# Substitutions in a minibinder against an Aspergillus thioesterase domain-containing protein

The target was a thioesterase domain-containing protein from Aspergillus.

Target sequence: MSTSPVANHPLTRCLRSNPALTETTLYSDLPPTIRHSKDRYTLLDADKIASFPLIFWDPSSKSSTMIFHLGPSLSGYPGLVHGGVLATLLDEGFATALFKADPTRVPLTVDLNIRYRKAAPTGEVYALWASVHDADEDAAKVTGWIELLGTDADLAGDLNGERVVVSAEASFKWVRPVGI

Starting binder sequence: LVEELKKALKIVEELLAIMKKILKKYFKEGNDKAFSKAHTPGKKAKGLKFKLERLIEEEKEREKNGGKPN

Computed backbone of the complex, before any changes:
Amino acid sequence: MSTSPVANHPLTRCLRSNPALTETTLYSDLPPTIRHSKDRYTLLDADKIASFPLIFWDPSSKSSTMIFHLGPSLSGYPGLVHGGVLATLLDEGFATALFKADPTRVPLTVDLNIRYRKAAPTGEVYALWASVHDADEDAAKVTGWIELLGTDADLAGDLNGERVVVSAEASFKWVRPVGI
Amino acid sequence: LVEELKKALKIVEELLAIMKKILKKYFKEGNDKAFSKAHTPGKKAKGLKFKLERLIEEEKEREKNGGKPN
């Protein structure tokens, strides 16, 4: 029997109740040939990220919430998620939010400034928040964080930062896809 | 300028405490739609808190490196 802690999470239920949000999975908007990239599937595994993260996009505020589970094989130190995995998720989540904001252009990361705030235990459900800020037509900025959701004890999230494991600011340049 | 930024941060922290109570209330009531609608502005306010923290750090560094002796 498949139990999905992401699909069954109370935050997922709450976000699904809002019809203004669109729900996808990570990479679902990419052509199948691009999704075959080994690097994009490196983290998908039963003991890593067992299924594609869910993404809820709010077009009115240009923000997204990505919900995922981080399995034990993603550890750096025993029981703790490797800091490089968190950085990869921030880069992927921020780029995804930009692609949602303008699907005609590909965002290229220029810089990613990460503040590691707390250790991130493996075997837990997390949320990544990304907020898009357009600086001009050539570039955009994204800010956000990854926070520990845990079970259902406090779904308000940690609005004062107590559950945030990493926070980040990033700058991207817009490029056009080759071809169209 | 650091002290004025700290005042702004304290106000945002107070706002976040109120928004946390609102979100908790919606969740306990099973009002998932209201929770989801308040979730985005709550996250935006949390983002403002982090931005003010960064501005405070940057201003402290400017005062150390470029401020005049007083």

Every structure and binding outcome here was predicted by computation, with no experimental measurement.

## Step 1: L16V

L16V, in the binder's first helix, left predicted affinity about the same. Leu16 had rested against target Leu159, and the shorter valine kept that hydrophobic contact while also touching target Asn160. The starting sequence remained the working design.

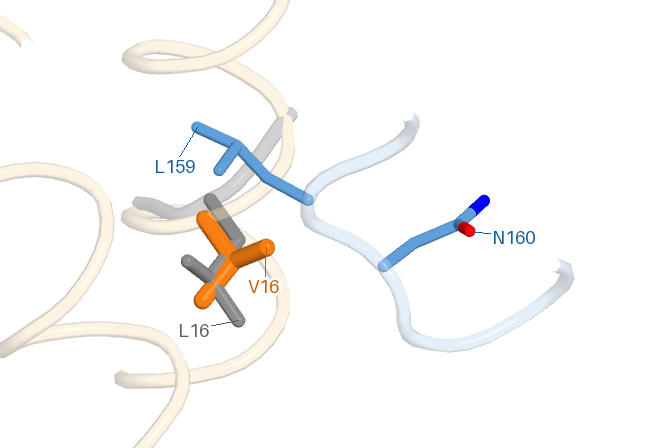
L16V beside target Leu159 and Asn160, with the old side chain in gray, the new one in orange and target residues in blue. These views use one predicted model apiece and draw its polar contacts as dashes; the text counts only contacts that most of the models share.

## Step 2: K33E

With K33E, in the second helix, the design ranked about level. The backbone of Lys33 had hydrogen-bonded to target Ser17, whereas glutamate only grazed target Ser17 and Pro19. The charge reversal seemed to matter little and was not kept.

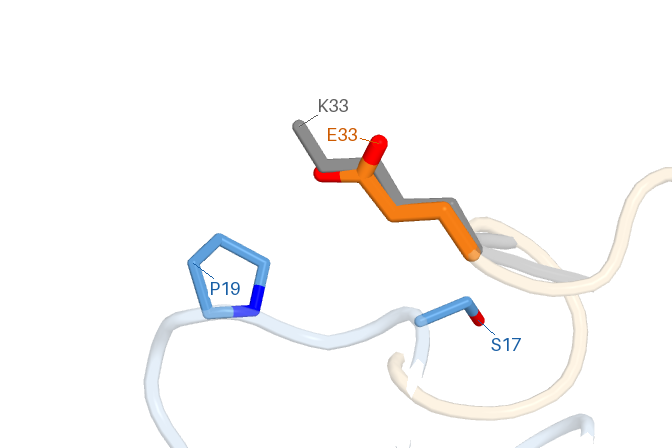
K33E near target Ser17 and Pro19.

## Step 3: F27L and D32I

F27L with D32I ranked worse and was dropped. Phe27, in the first helix, had covered target Pro10, Cys14 and Leu155, but leucine barely reached Leu155. Ile32, in the second helix, still met target Cys14 but lacked aspartate's salt bridge to target Arg13 and backbone hydrogen bond to Ser17. Either the lost ring or the lost charge could have been responsible.

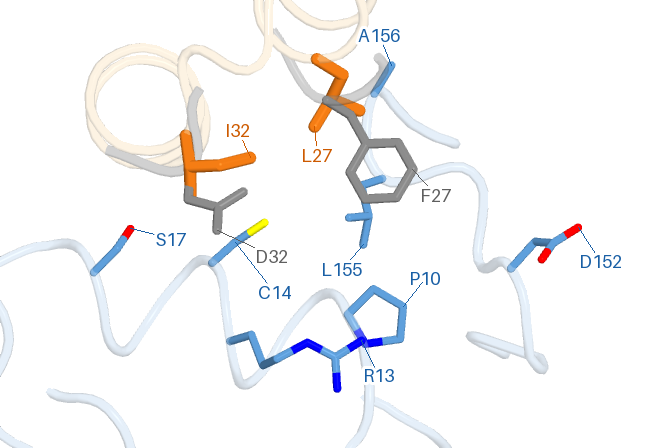
F27L and D32I with target Pro10, Arg13, Cys14, Ser17 and Leu155.

## Step 4: L16R

L16R made no appreciable difference to predicted affinity. Arginine gave up leucine's contact with target Leu159 and found no stable partner, while binder Lys46 and Lys49 lost their hydrogen bonds to the target's Asp158–Asn160 loop. These contacts appeared dispensable here, and the working design kept Leu16.

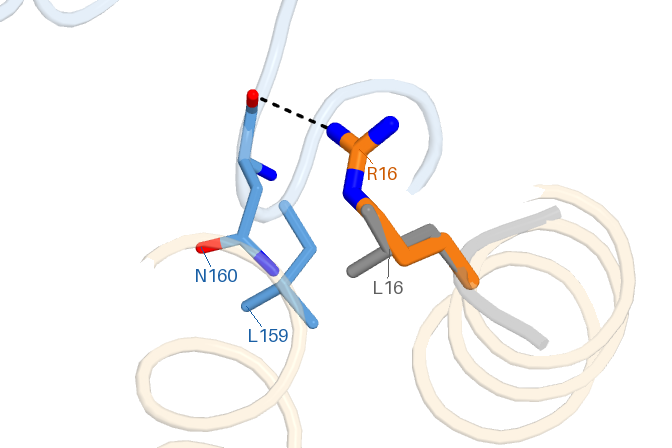
L16R beside target Leu159 and Asn160.

## Step 5: M19L and F50V

The design carrying M19L and F50V was predicted to bind more weakly and was set aside. It could not be placed reliably on the target, so its contacts were unknown. Met19, in the first helix, had only brushed target Leu159, while Phe50, in the second, had lain against target Arg117, Trp145, Val164 and Ser167. Removing that broad ring was the likelier cause, though it was not tested alone.

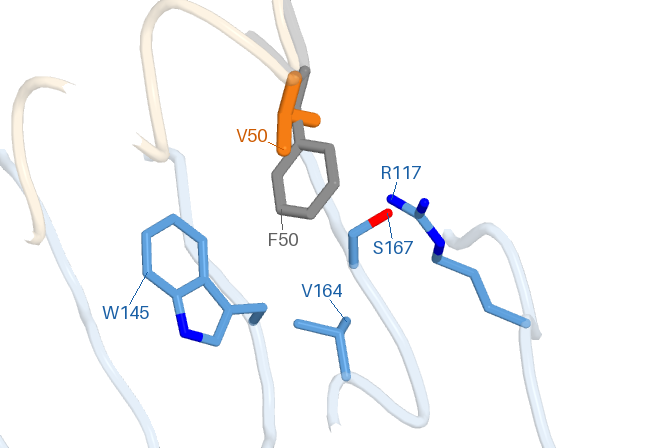
F50V with target Arg117, Trp145, Val164 and Ser167.

## Step 6: K24F

K24F ranked on a par with the working design and was not adopted. This first-helix position traded a salt bridge with target Asp154 for nonpolar contact with target Ala153 and Ala156. Farther away, binder Glu53 lost its salt bridge to target Arg117. The gains and losses may have balanced.

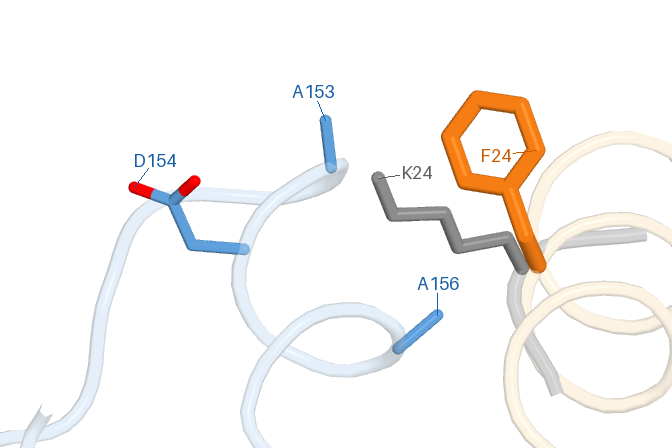
K24F near target Ala153, Asp154 and Ala156.

## Step 7: K43A and K44H

Predicted affinity held steady with K43A and K44H, both in the second helix. Ala43 still touched target Trp129 and Trp145 but lacked lysine's salt bridge to target Glu147. His44 settled against target Trp129, which Lys44 had only skimmed. Either the salt bridge contributed little or histidine compensated. Neither substitution was kept.

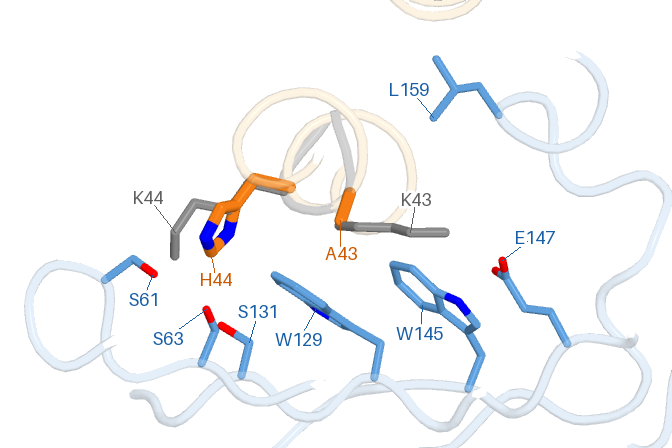
K43A and K44H with target Trp129, Trp145 and Glu147.

## Step 8: L23P and K49R

L23P with K49R ranked far worse and was discarded. No dependable bound arrangement emerged. Leu23 had contacted target Ala156 and Leu159, and Lys49 had hydrogen-bonded to the backbone of target Asn160. Proline lacks the amide hydrogen that a helix needs, so distortion of the first helix was a more plausible cause than the conservative change to arginine in the second.

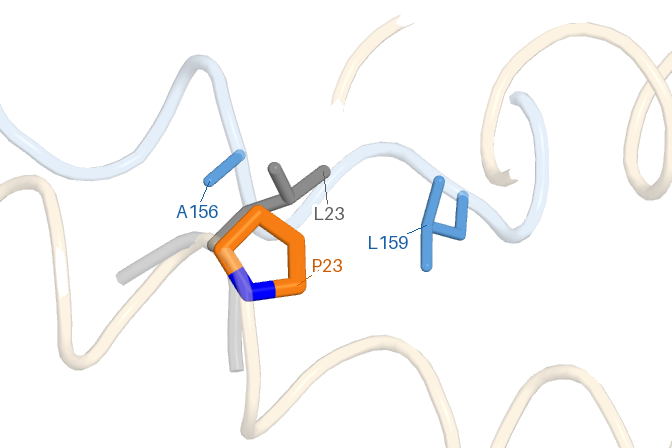
L23P beside target Ala156 and Leu159.

## Step 9: K33E and K43Y

K33E with K43Y ranked better and became the working design. Tyr43 kept lysine's contacts with target Trp129 and Trp145, added Leu159, and replaced the salt bridge to target Glu147 with a hydrogen bond. Binder Lys44 also gained hydrogen bonds to target Ser131 and the Ser61 backbone. Glu33 lay against target Ser17 and Pro19 in place of the earlier backbone hydrogen bond.

Because K33E alone had been neutral, tyrosine was the probable source of the gain. Its ring suits a hydrophobic patch, and its hydroxyl can serve a neighboring carboxylate.

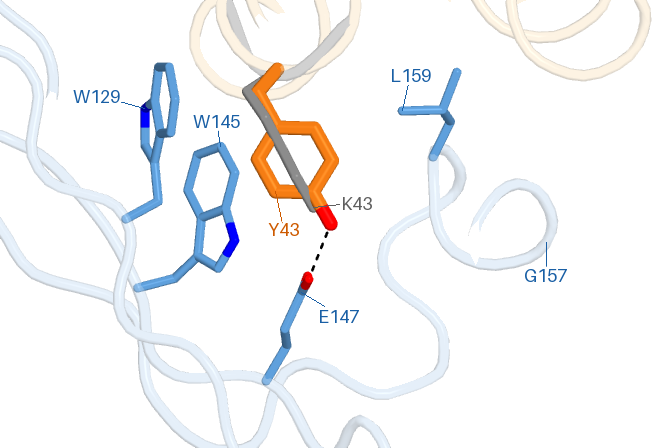
K43Y among target Trp129, Trp145, Glu147 and Leu159.

## Step 10: K46Y and F50E

Predicted affinity was lower with K46Y and F50E, and this second-helix pair was dropped. Tyr46 kept contact with target Trp145 and spread along the Leu159–Val164 stretch, but lost lysine's salt bridges to target Glu147 and Asp158 and its hydrogen bond to the Asp158 backbone. Glu50 formed a salt bridge with target Arg117 while giving up phenylalanine's cover of Trp145 and Val164. The new interactions apparently did not repay the losses, though the blame could not be divided.

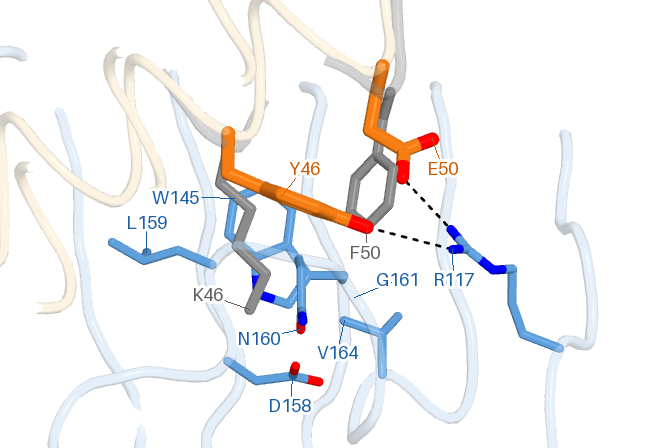
K46Y and F50E with target Arg117, Trp145, Asp158, Leu159 and Val164.

## Step 11: L23M and F35M

L23M with F35M ranked worse, so both were left behind. Met23 preserved leucine's contacts with target Ala156 and Leu159. Met35, in the second helix, still met target Cys14 but touched Ala156 instead of Leu155. Binder Ser36 exchanged its hydrogen bond to target Asn18 for one to the Cys14 backbone. Flexible methionines may have supported this region less firmly.

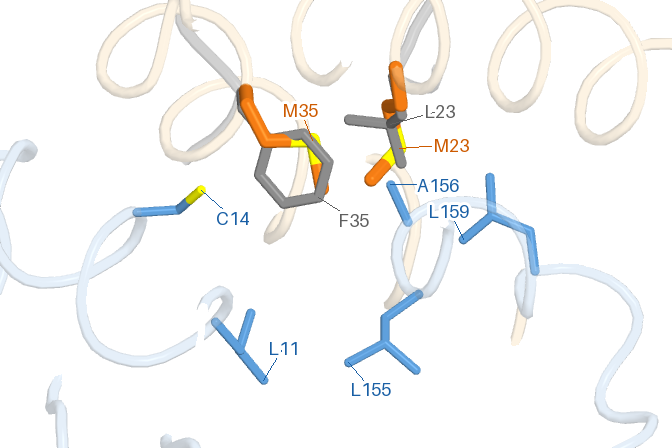
L23M and F35M with target Cys14, Leu155, Ala156 and Leu159.

## Step 12: G42S and E53Q

With G42S and E53Q, both in the second helix, the binder was predicted to bind more tightly, and the pair entered the working design. Ser42 made real contact with target Leu159, which glycine had hardly reached. Gln53 lost glutamate's salt bridge to target Arg117 and scarcely touched it. Serine may have filled a small gap or steadied the helix, but neither substitution was tested separately.

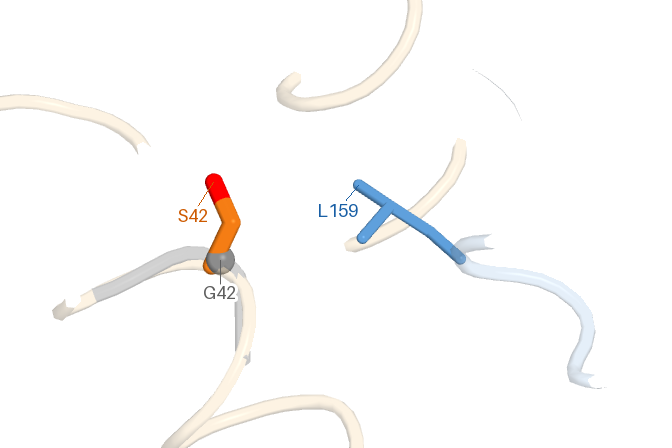
G42S beside target Leu159.

## Step 13: H39R

H39R ranked better and was carried forward. His39, in the second helix, had been only loosely near target Leu11, Leu15 and Thr65. Arginine lay against Leu11 and Thr65, hydrogen-bonded to Thr65 and formed a salt bridge with target Glu147. Binder Lys37 also came into contact with target Asn18. Arginine's length probably let it cross a nonpolar surface and deliver a positive charge to the glutamate.

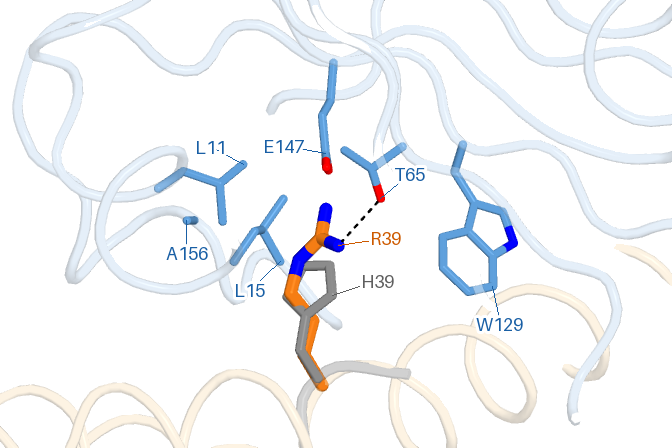
H39R with target Leu11, Leu15, Thr65 and Glu147.

## Step 14: E33Q and S36E

E33Q with S36E lowered predicted affinity and was not retained. Gln33 gained hydrogen bonds with target Ser17 but left Pro19. Glu36, a helical turn away, kept serine's contact with target Leu15 and hydrogen bond to Asn18, and also reached Cys14 and Leu21. Binder Arg39 no longer lay against target Thr65. The contacts did not clearly explain the decline, although placing a carboxylate among leucines may have been costly.

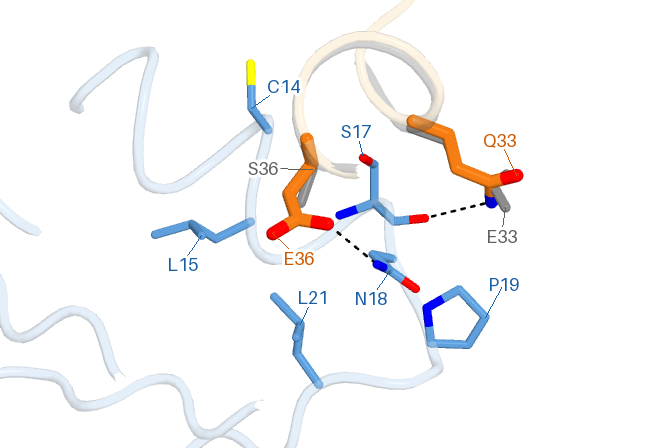
E33Q and S36E with target Cys14, Leu15, Ser17, Asn18, Pro19 and Leu21.

## Step 15: L16G and R54N

The design with L16G and R54N ranked far worse and was abandoned. Gly16 kept little of leucine's contact with target Leu159, and binder Leu23 lost touch with that residue too. In the second helix, Asn54 hydrogen-bonded to target Glu169, against which arginine had rested. Since valine and arginine had been tolerated at position 16, lost contact there was an unlikely explanation by itself. Glycine may have loosened the helix, or removing the positive charge near Glu169 may have hurt.

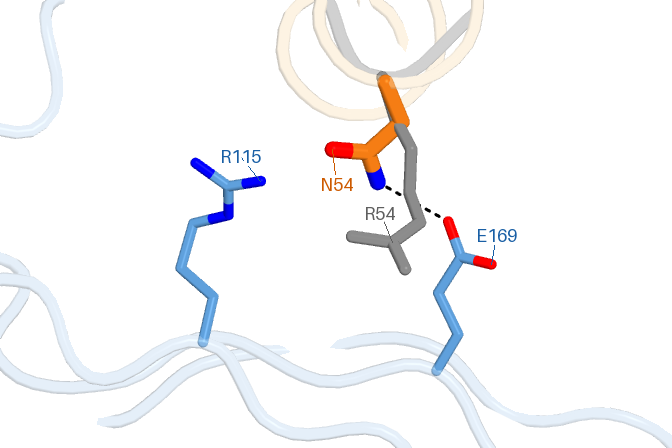
R54N near target Arg115 and Glu169.

## The final design

The best design was the one from step 13, carrying K33E, H39R, G42S, K43Y and E53Q. It ranked far better than the start, and its interface was predicted with confidence.

Final binder sequence: LVEELKKALKIVEELLAIMKKILKKYFKEGNDEAFSKARTPSYKAKGLKFKLQRLIEEEKEREKNGGKPN

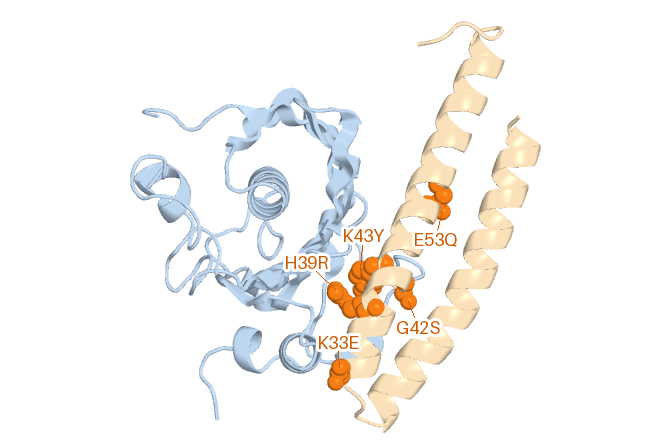
The final complex, with the target in pale blue, the binder in pale orange and side chains that differ from the start as orange spheres.

## What this target wants from a binder

The predictions favored a second helix that combined hydrophobic cover with polar partners for target Glu147. The clearest evidence was for a long, positive side chain at binder position 39, reaching target Thr65 and Glu147. Tyrosine at 43, against target Trp129 and Trp145, was also well supported. Small Ser42 beside target Leu159 and neutral Gln53 were favored as a pair.

Paired substitutions suggested keeping the binder's aromatic Phe27 and Phe35 near target Cys14, aromatic Phe50 over Trp145 and Val164, and hydrophobic Leu23 against Leu159. They also supported small, polar Ser36 beside target Asn18, acidic Asp32 opposite Arg13, and basic Lys46 and Arg54 near Asp158 and Glu169, respectively. Binder positions 16, 24 and 33 tolerated some variation.

Designs that replaced interface phenylalanines ranked worse, and those that put proline or glycine into the first helix ranked far worse, though always alongside another substitution. Extra contacts or a new salt bridge did not guarantee higher predicted affinity.